# Design review: an antibody Fv against Cas2

The target was the CRISPR-associated endoribonuclease Cas2 from Chromatiaceae.

Target sequence: MAFYLVCFDITEDRARYRVGAALLDYGTRVQRSVFEIEVPSGAELERLREAISQELAEDDDCRFYALCKTCRRRSTDTNGERVAYLPAAVLI

Starting Fv, numbered sequentially along each chain: VH: EVQLQQSGPELVKPGASVKISCKASGYTSTVRRINWVKQSHGKSLEWIGDINFWNGQTSYNQKFKARATLTVDKSSSTAYMELRSLTSEDSAVYYCVKYIPRLGSNGDTVVWGTGTTVTVSS VL: DIVMTQSPASLAVSLGQRATISCRASKSESGYGKIVIHWYQQKPGQPPKLLIYLNSDLASGVPVRFSGSGSGTDFTLNIHPVEEEDVATYYCQHPTDDPYTFGSGTKLEIK

Co-folded model of the target and the binder:
């Protein structure tokens, strides 16, 4: 599993909704156009990137920033709470 | 095509719990996030919550958060919803639901599970 | 929470005529952007079926006599001409962010 911070600037409402919905399959929306995702393989990442590119207009942008484990452990919000990690699995 | 097969009907007593299954088949690699929806007798539809198959992340409608638990078994492509402390108001049909956007084209789909009827006997 | 108000609650229409169903959202935007809606058709004893997505797009296999329109807070489903097979309950849904809310439904009957 590889972890990415994904952010986009997509102007058309329908494309923006569809890209957001696709990214929610891999992780969490943390801000309006910012997602923290995990992707199981490079092949899946490439399929996801290609699919998103099909929704983008010429002035739109979508960026994937790879985050290593060390960088994730050091990541916090303004309250000092950890970010960029997988939420705990839900139990019974 | 993706299919969502749910467990069979449940007849339970007030105060008990129920656990409903939703097994994904077909193109299961596209089934990463499953929603759960309640349909009460008399036609109202309510979103309960969702769960991500790969990381177990959940979101809940606050109305259900205290009593509902969503879980997944990734190896069997099966999602579960447990509802605790049942009352007669929990008698309903419960659906698992998946929206599948088709990026770069049209023809988005929503796949609804077969539905699980829960009857809470008074 | 965005409340979806659907009208009318029931509608009786002659074969071949137009049915018009309205859905109104309590807000035009969520925390994640302008809202879009989906429309579902539910026949007795069946799960709901996607009819229209993203306000106006037809789901696969849905006949062109169904159409969706609207933006902001006001959305409309039209059926023209109405056929026997259209007897069902119709729901709008706001899917933009949680909680994802549904309208109360509109029951269509043939008179």

All structures and binding effects described here were computed, not measured.

## Variant 1

VH K98H + L103W + S105E underperformed the starting sequence in silico. The changes replaced a lysine paired with target D25, a leucine packed against the target's helices and a serine whose backbone bonded to target R18. No reliable complex emerged, leaving the cause unclear.

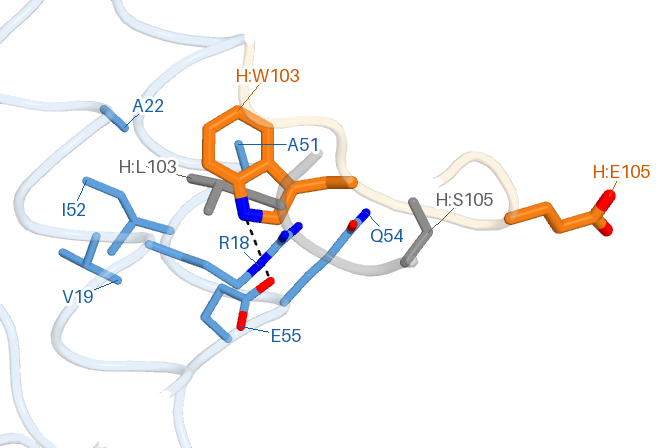
VH L103W + S105E near target R18, A22 and E55, with old side chains gray, new ones orange and target residues blue. In every panel, a dashed line is a polar contact in that particular model; the discussion ignores those that don't recur across predictions.

## Variant 2

VH L103I + G104E with VL Y53Q + L54Y was predicted to be very harmful. Previously, the backbones of VH G104 and VL L54 had hydrogen-bonded to target E55 and R14, respectively. The variant could not be placed with confidence, so the fate of those bonds was unknown.

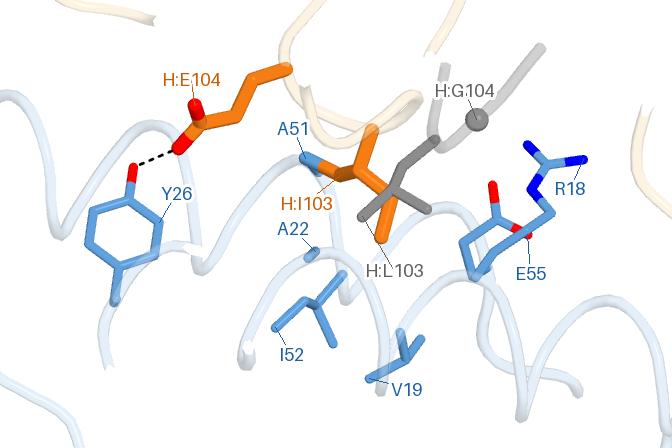
VH L103I + G104E near target A22, I52 and E55.

## Variant 3

VH N55G + D108W with VL K34F far outperformed the start in silico and became the parent sequence. VH W108 traded a salt bridge with target R18 for packing against Y17 and R18. VL F34 kept its contact with target D13 and added Y17, while VH G55 remained peripheral. Aromatic packing around target Y17 may have helped, although no change was tested alone.

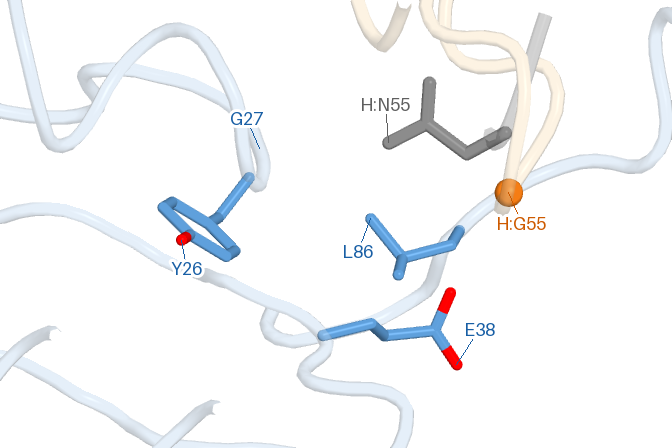
VH N55G beside target Y26, G27, E38 and L86.

## Variant 4

VH W54Q with VL F34P + D97E underperformed badly in silico. VH Q54 lost the tryptophan's packing against target M1 and P40, and VL E97 lost the salt bridge to target R29. VL P34 met target Y17 through a backbone hydrogen bond in place of ring packing. Any of these could have mattered.

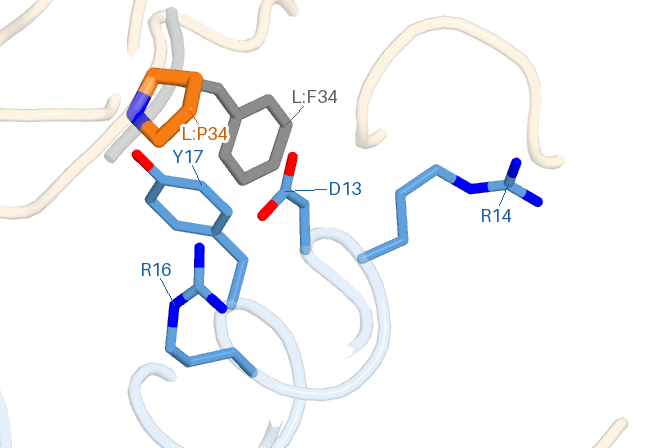
VL F34P beside target D13 and Y17.

## Variant 5

VH F53L + P101V + N106G + W108D was predicted to be helpful and was carried forward. The restored VH D108 paired with target R18, which also gained packing from VH V101 and a backbone hydrogen bond from VH R102. VH L53 and G106 made little or no contact, suggesting that the benefit arose around that target arginine.

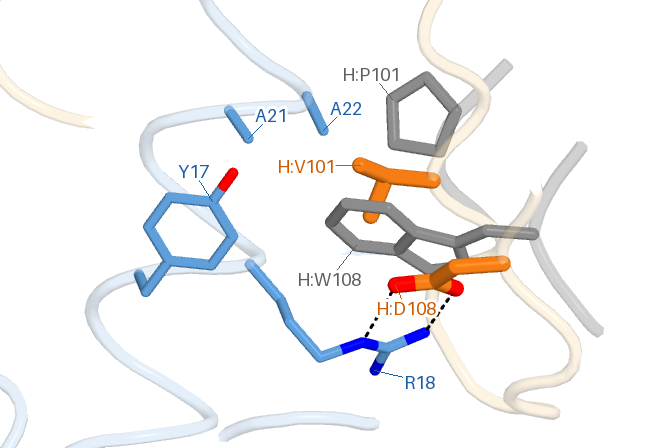
VH P101V + W108D near target Y17, R18 and A21.

## Variant 6

VL V36T + L54Y + D57G underperformed the parent sequence in silico. The more polar VL T36 no longer rested against target Y17. Target R14 lost both its salt bridge to VL D57 and its hydrogen bond to the VL 54 backbone, and the tyrosine's packing apparently did not compensate.

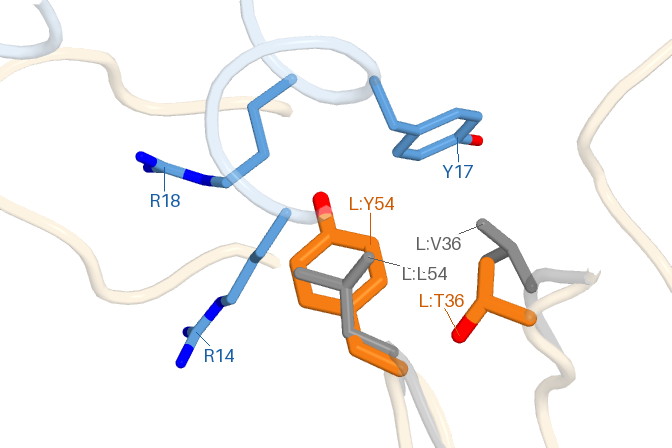
VL V36T + L54Y near target R14, Y17 and R18.

## Variant 7

For VH N52S + D108P with VL Y32F + L54Y, the predicted effect was strongly harmful. VH lost its hydrogen bond to the target D25 backbone and its salt bridge to R18. VL F32 no longer reached target R29, and VL Y54 retained only packing against target R14. The penalty may have been cumulative.

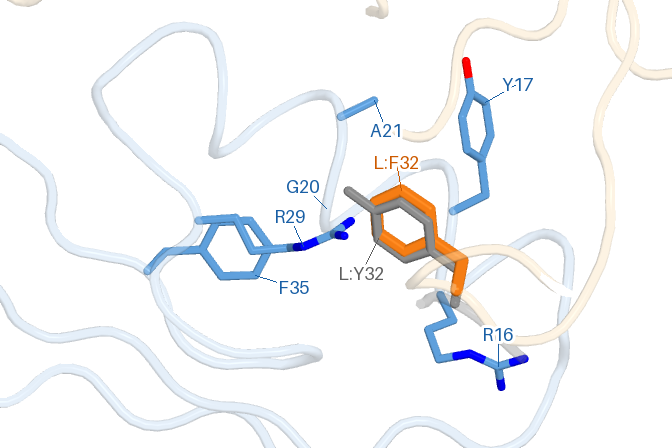
VL Y32F among target R16, Y17, G20 and R29.

## Variant 8

VH R32Y + R33I with VL F34M underperformed by a wide margin in silico. VH R32 had paired with target E44, and VH R33 had hydrogen-bonded to the target backbone at L24 and G27. Removing both arginines was plausibly costly, but there was no dependable model to confirm it.

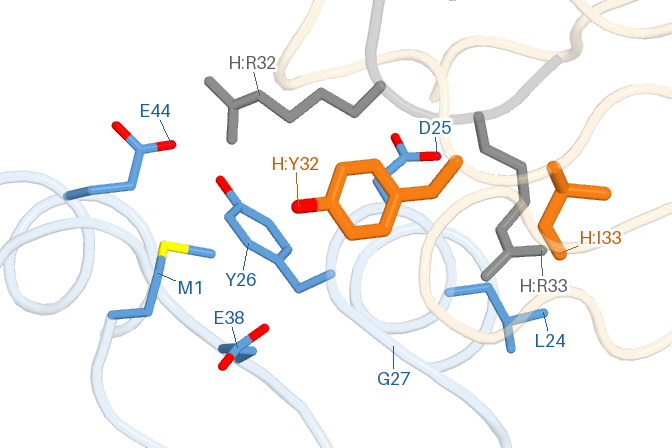
VH R32Y + R33I near target L24, D25, Y26 and E44.

## Variant 9

VH G106Q with VL D57Q was predicted to be harmful. VH Q106 found no lasting contact, and neutral VL Q57 only grazed target R14, the aspartate's former salt-bridge partner. Together with variant 6, this suggested that a negative charge there was useful.

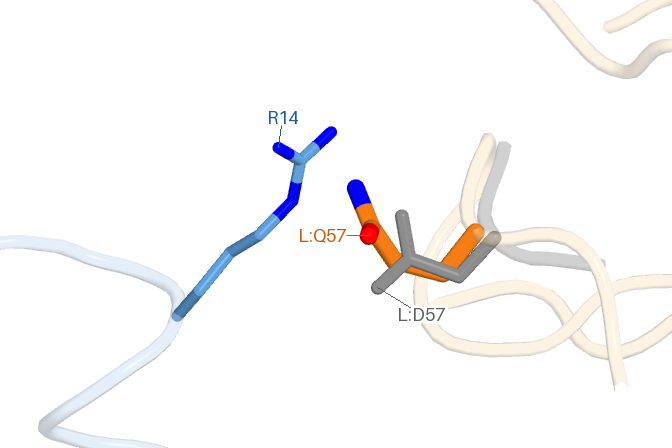
VL D57Q beside target R14.

## Variant 10

VH L103S + G104H with VL Y32K + F34Y greatly underperformed in silico. Both new VH residues lost hold of the target, as did VL K32, while VL Y34 shifted to target R16 and R32. Serine and lysine probably could not replace the broad packing of leucine and tyrosine.

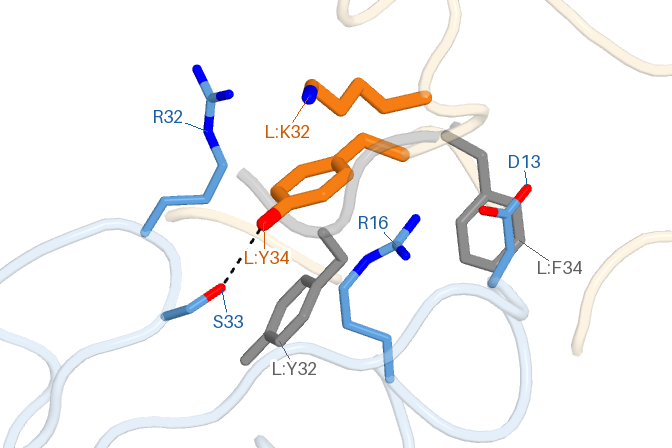
VL Y32K + F34Y near target D13, R16 and R32, with the old binder overlaid on the new pose.

## Variant 11

VH R33Y + N52Q + V101R + R102I was predicted to be very harmful. VH R101 gained a salt bridge to target D25, but the other three positions lost their hydrogen bonds to target R18, L24, D25 and G27. The new charge pair seemed insufficient to offset this.

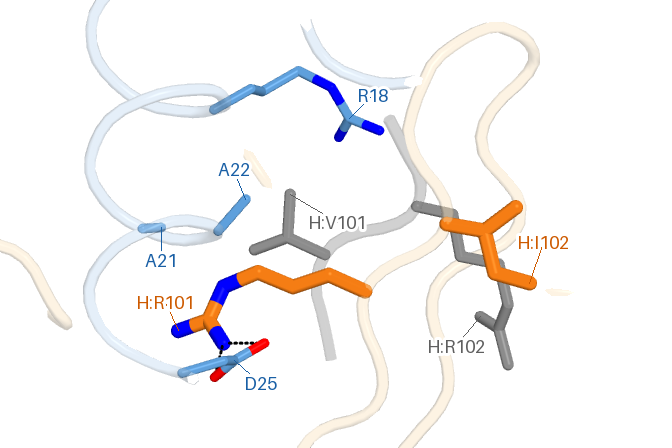
VH V101R + R102I near target R18, A21 and D25.

## Variant 12

With VH R32N and VL F34D, the Fv underperformed severely in silico. VH N32 bonded to the target D25 backbone but gave up Y26 and the E44 salt bridge. VL D34 lost the packing against target Y17 and placed a negative charge near target D13, where repulsion was likely.

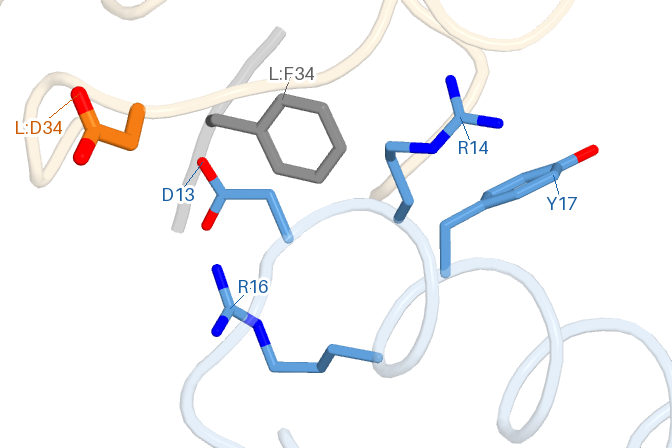
VL F34D beside target D13 and Y17.

## Variant 13

VH W54Y with VL F34P was predicted to be highly harmful. VH Y54 preserved the packing against target M1 and P40, whereas VL P34 and nearby VL Y32 both lost target Y17. The proline, also present in variant 4, was the likelier cause and may have distorted the loop.

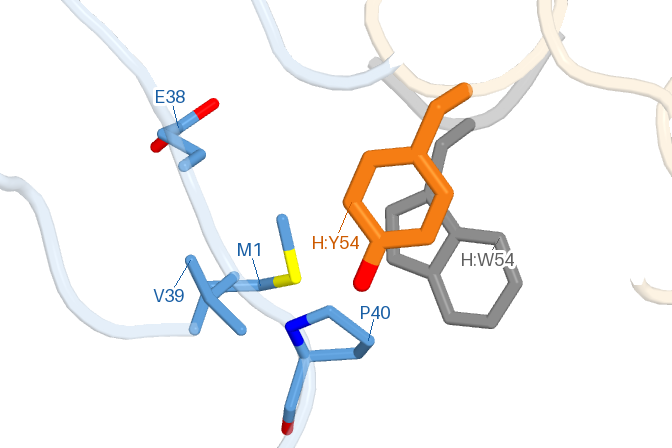
VH W54Y beside target M1 and P40.

## Variant 14

VH N52V + W54Y outperformed the parent sequence in silico and replaced it. VH V52 exchanged a hydrogen bond for packing against target D25 and Y26, and VH R33 gained a salt bridge to target D25. VH Y54 again held target M1 and P40. The gain may have come from the fit around target D25, and it reinforced the suspicion of proline in variant 13.

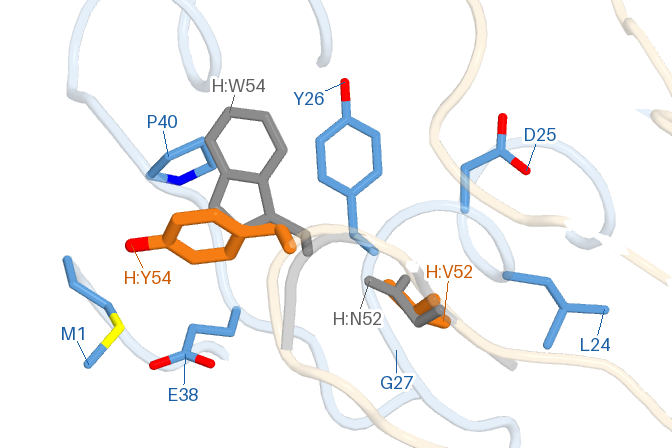
VH N52V + W54Y near target M1, D25, Y26 and P40.

## Variant 15

VH L103H with VL G31W underperformed heavily in silico. VH H103 hydrogen-bonded to target E55 but lost R18, A22 and I52, and the VH G104 backbone bond disappeared. VL W31 added packing against target R29. A polar ring probably suited the leucine's partly nonpolar site poorly.

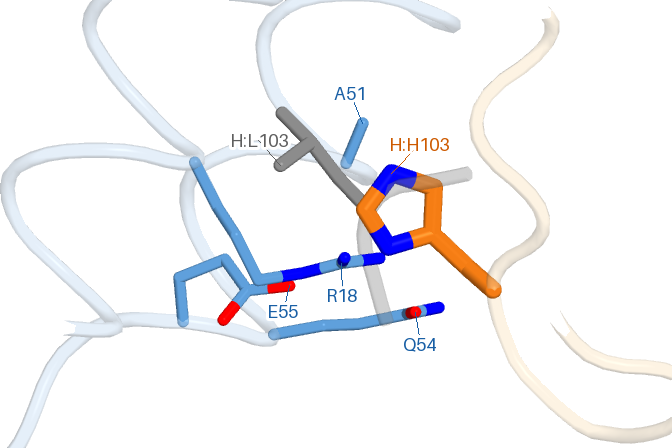
VH L103H near target R18, A51 and E55, with the old binder overlaid on the new pose.

## Variant 16

VH R33N with VL G33Y was predicted to be strongly harmful. Short, neutral VH N33 kept neither the salt bridge to target D25 nor the bond to the L24 backbone. VL Y33 added little contact, while neighbouring VL Y32 lost target R16 and Y17. Either change could have been responsible.

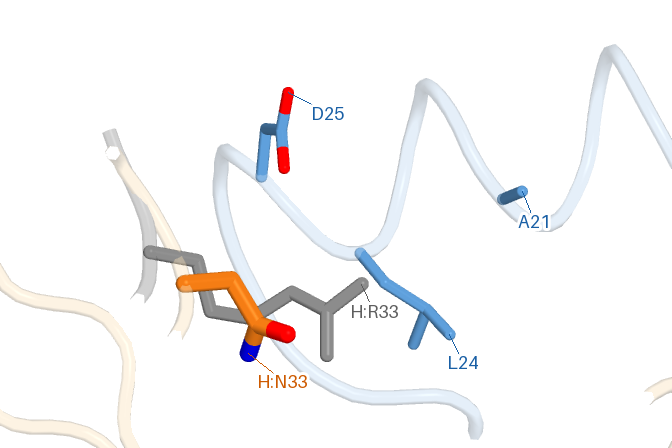
VH R33N beside target A21, L24 and D25.

## Variant 17

VH L103F with VL G31V + Y100F underperformed in silico. VH F103 kept most of the leucine's contacts but missed target I52, and VL F100 made no stable contact. The VH G104 bond to target E55 and the VH R33 salt bridge also vanished. These losses apparently outweighed the new contacts of VL V31 with target R29 and R32.

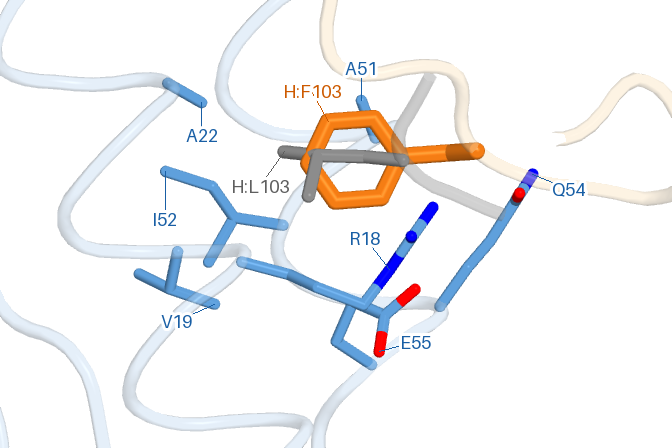
VH L103F among target R18, A22, I52 and E55.

## The best design and what the target favored

Variant 14 was the best overall and far outperformed the start in silico. It carried VH N52V + F53L + W54Y + N55G + P101V + N106G and VL K34F.

Final sequence: VH: EVQLQQSGPELVKPGASVKISCKASGYTSTVRRINWVKQSHGKSLEWIGDIVLYGGQTSYNQKFKARATLTVDKSSSTAYMELRSLTSEDSAVYYCVKYIVRLGSGGDTVVWGTGTTVTVSS VL: DIVMTQSPASLAVSLGQRATISCRASKSESGYGFIVIHWYQQKPGQPPKLLIYLNSDLASGVPVRFSGSGSGTDFTLNIHPVEEEDVATYYCQHPTDDPYTFGSGTKLEIK

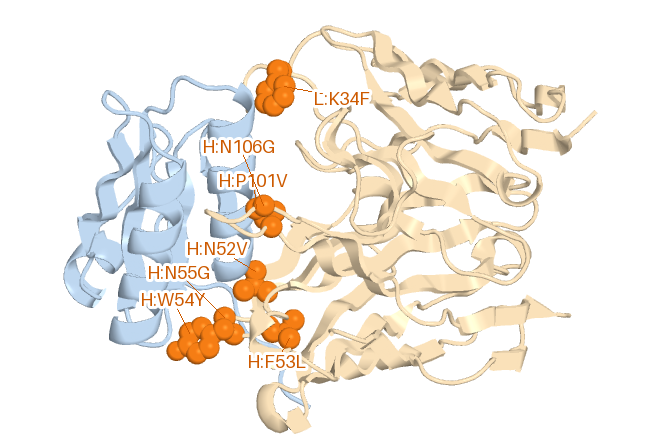
The final complex, with the target pale blue, the binder pale orange and side chains that differ from the start as orange spheres.

Changes always came in groups, so preferences at single positions remain inferences. In VH, the predictions favored leucine at 103 against target A22, A51 and I52, with glycine at 104 bonding to target E55. They also favored valine at VH 52 and 101, and an aromatic ring at VH 54 against target M1 and P40. Around target Y17, they preferred the aromatic and aliphatic side chains of VL Y32, F34, V36 and L54.

The favored charges complemented the target: VH R32 faced target E44, VH R33 and K98 faced target D25, and VH D108, VL D57 and VL D97 faced target R18, R14 and R29, respectively. The predictions argued against giving up these pairs, though variant 3 improved without VH D108. They also disfavored replacing VH L103, placing tyrosine at VL 54, and placing proline or aspartate at VL 34.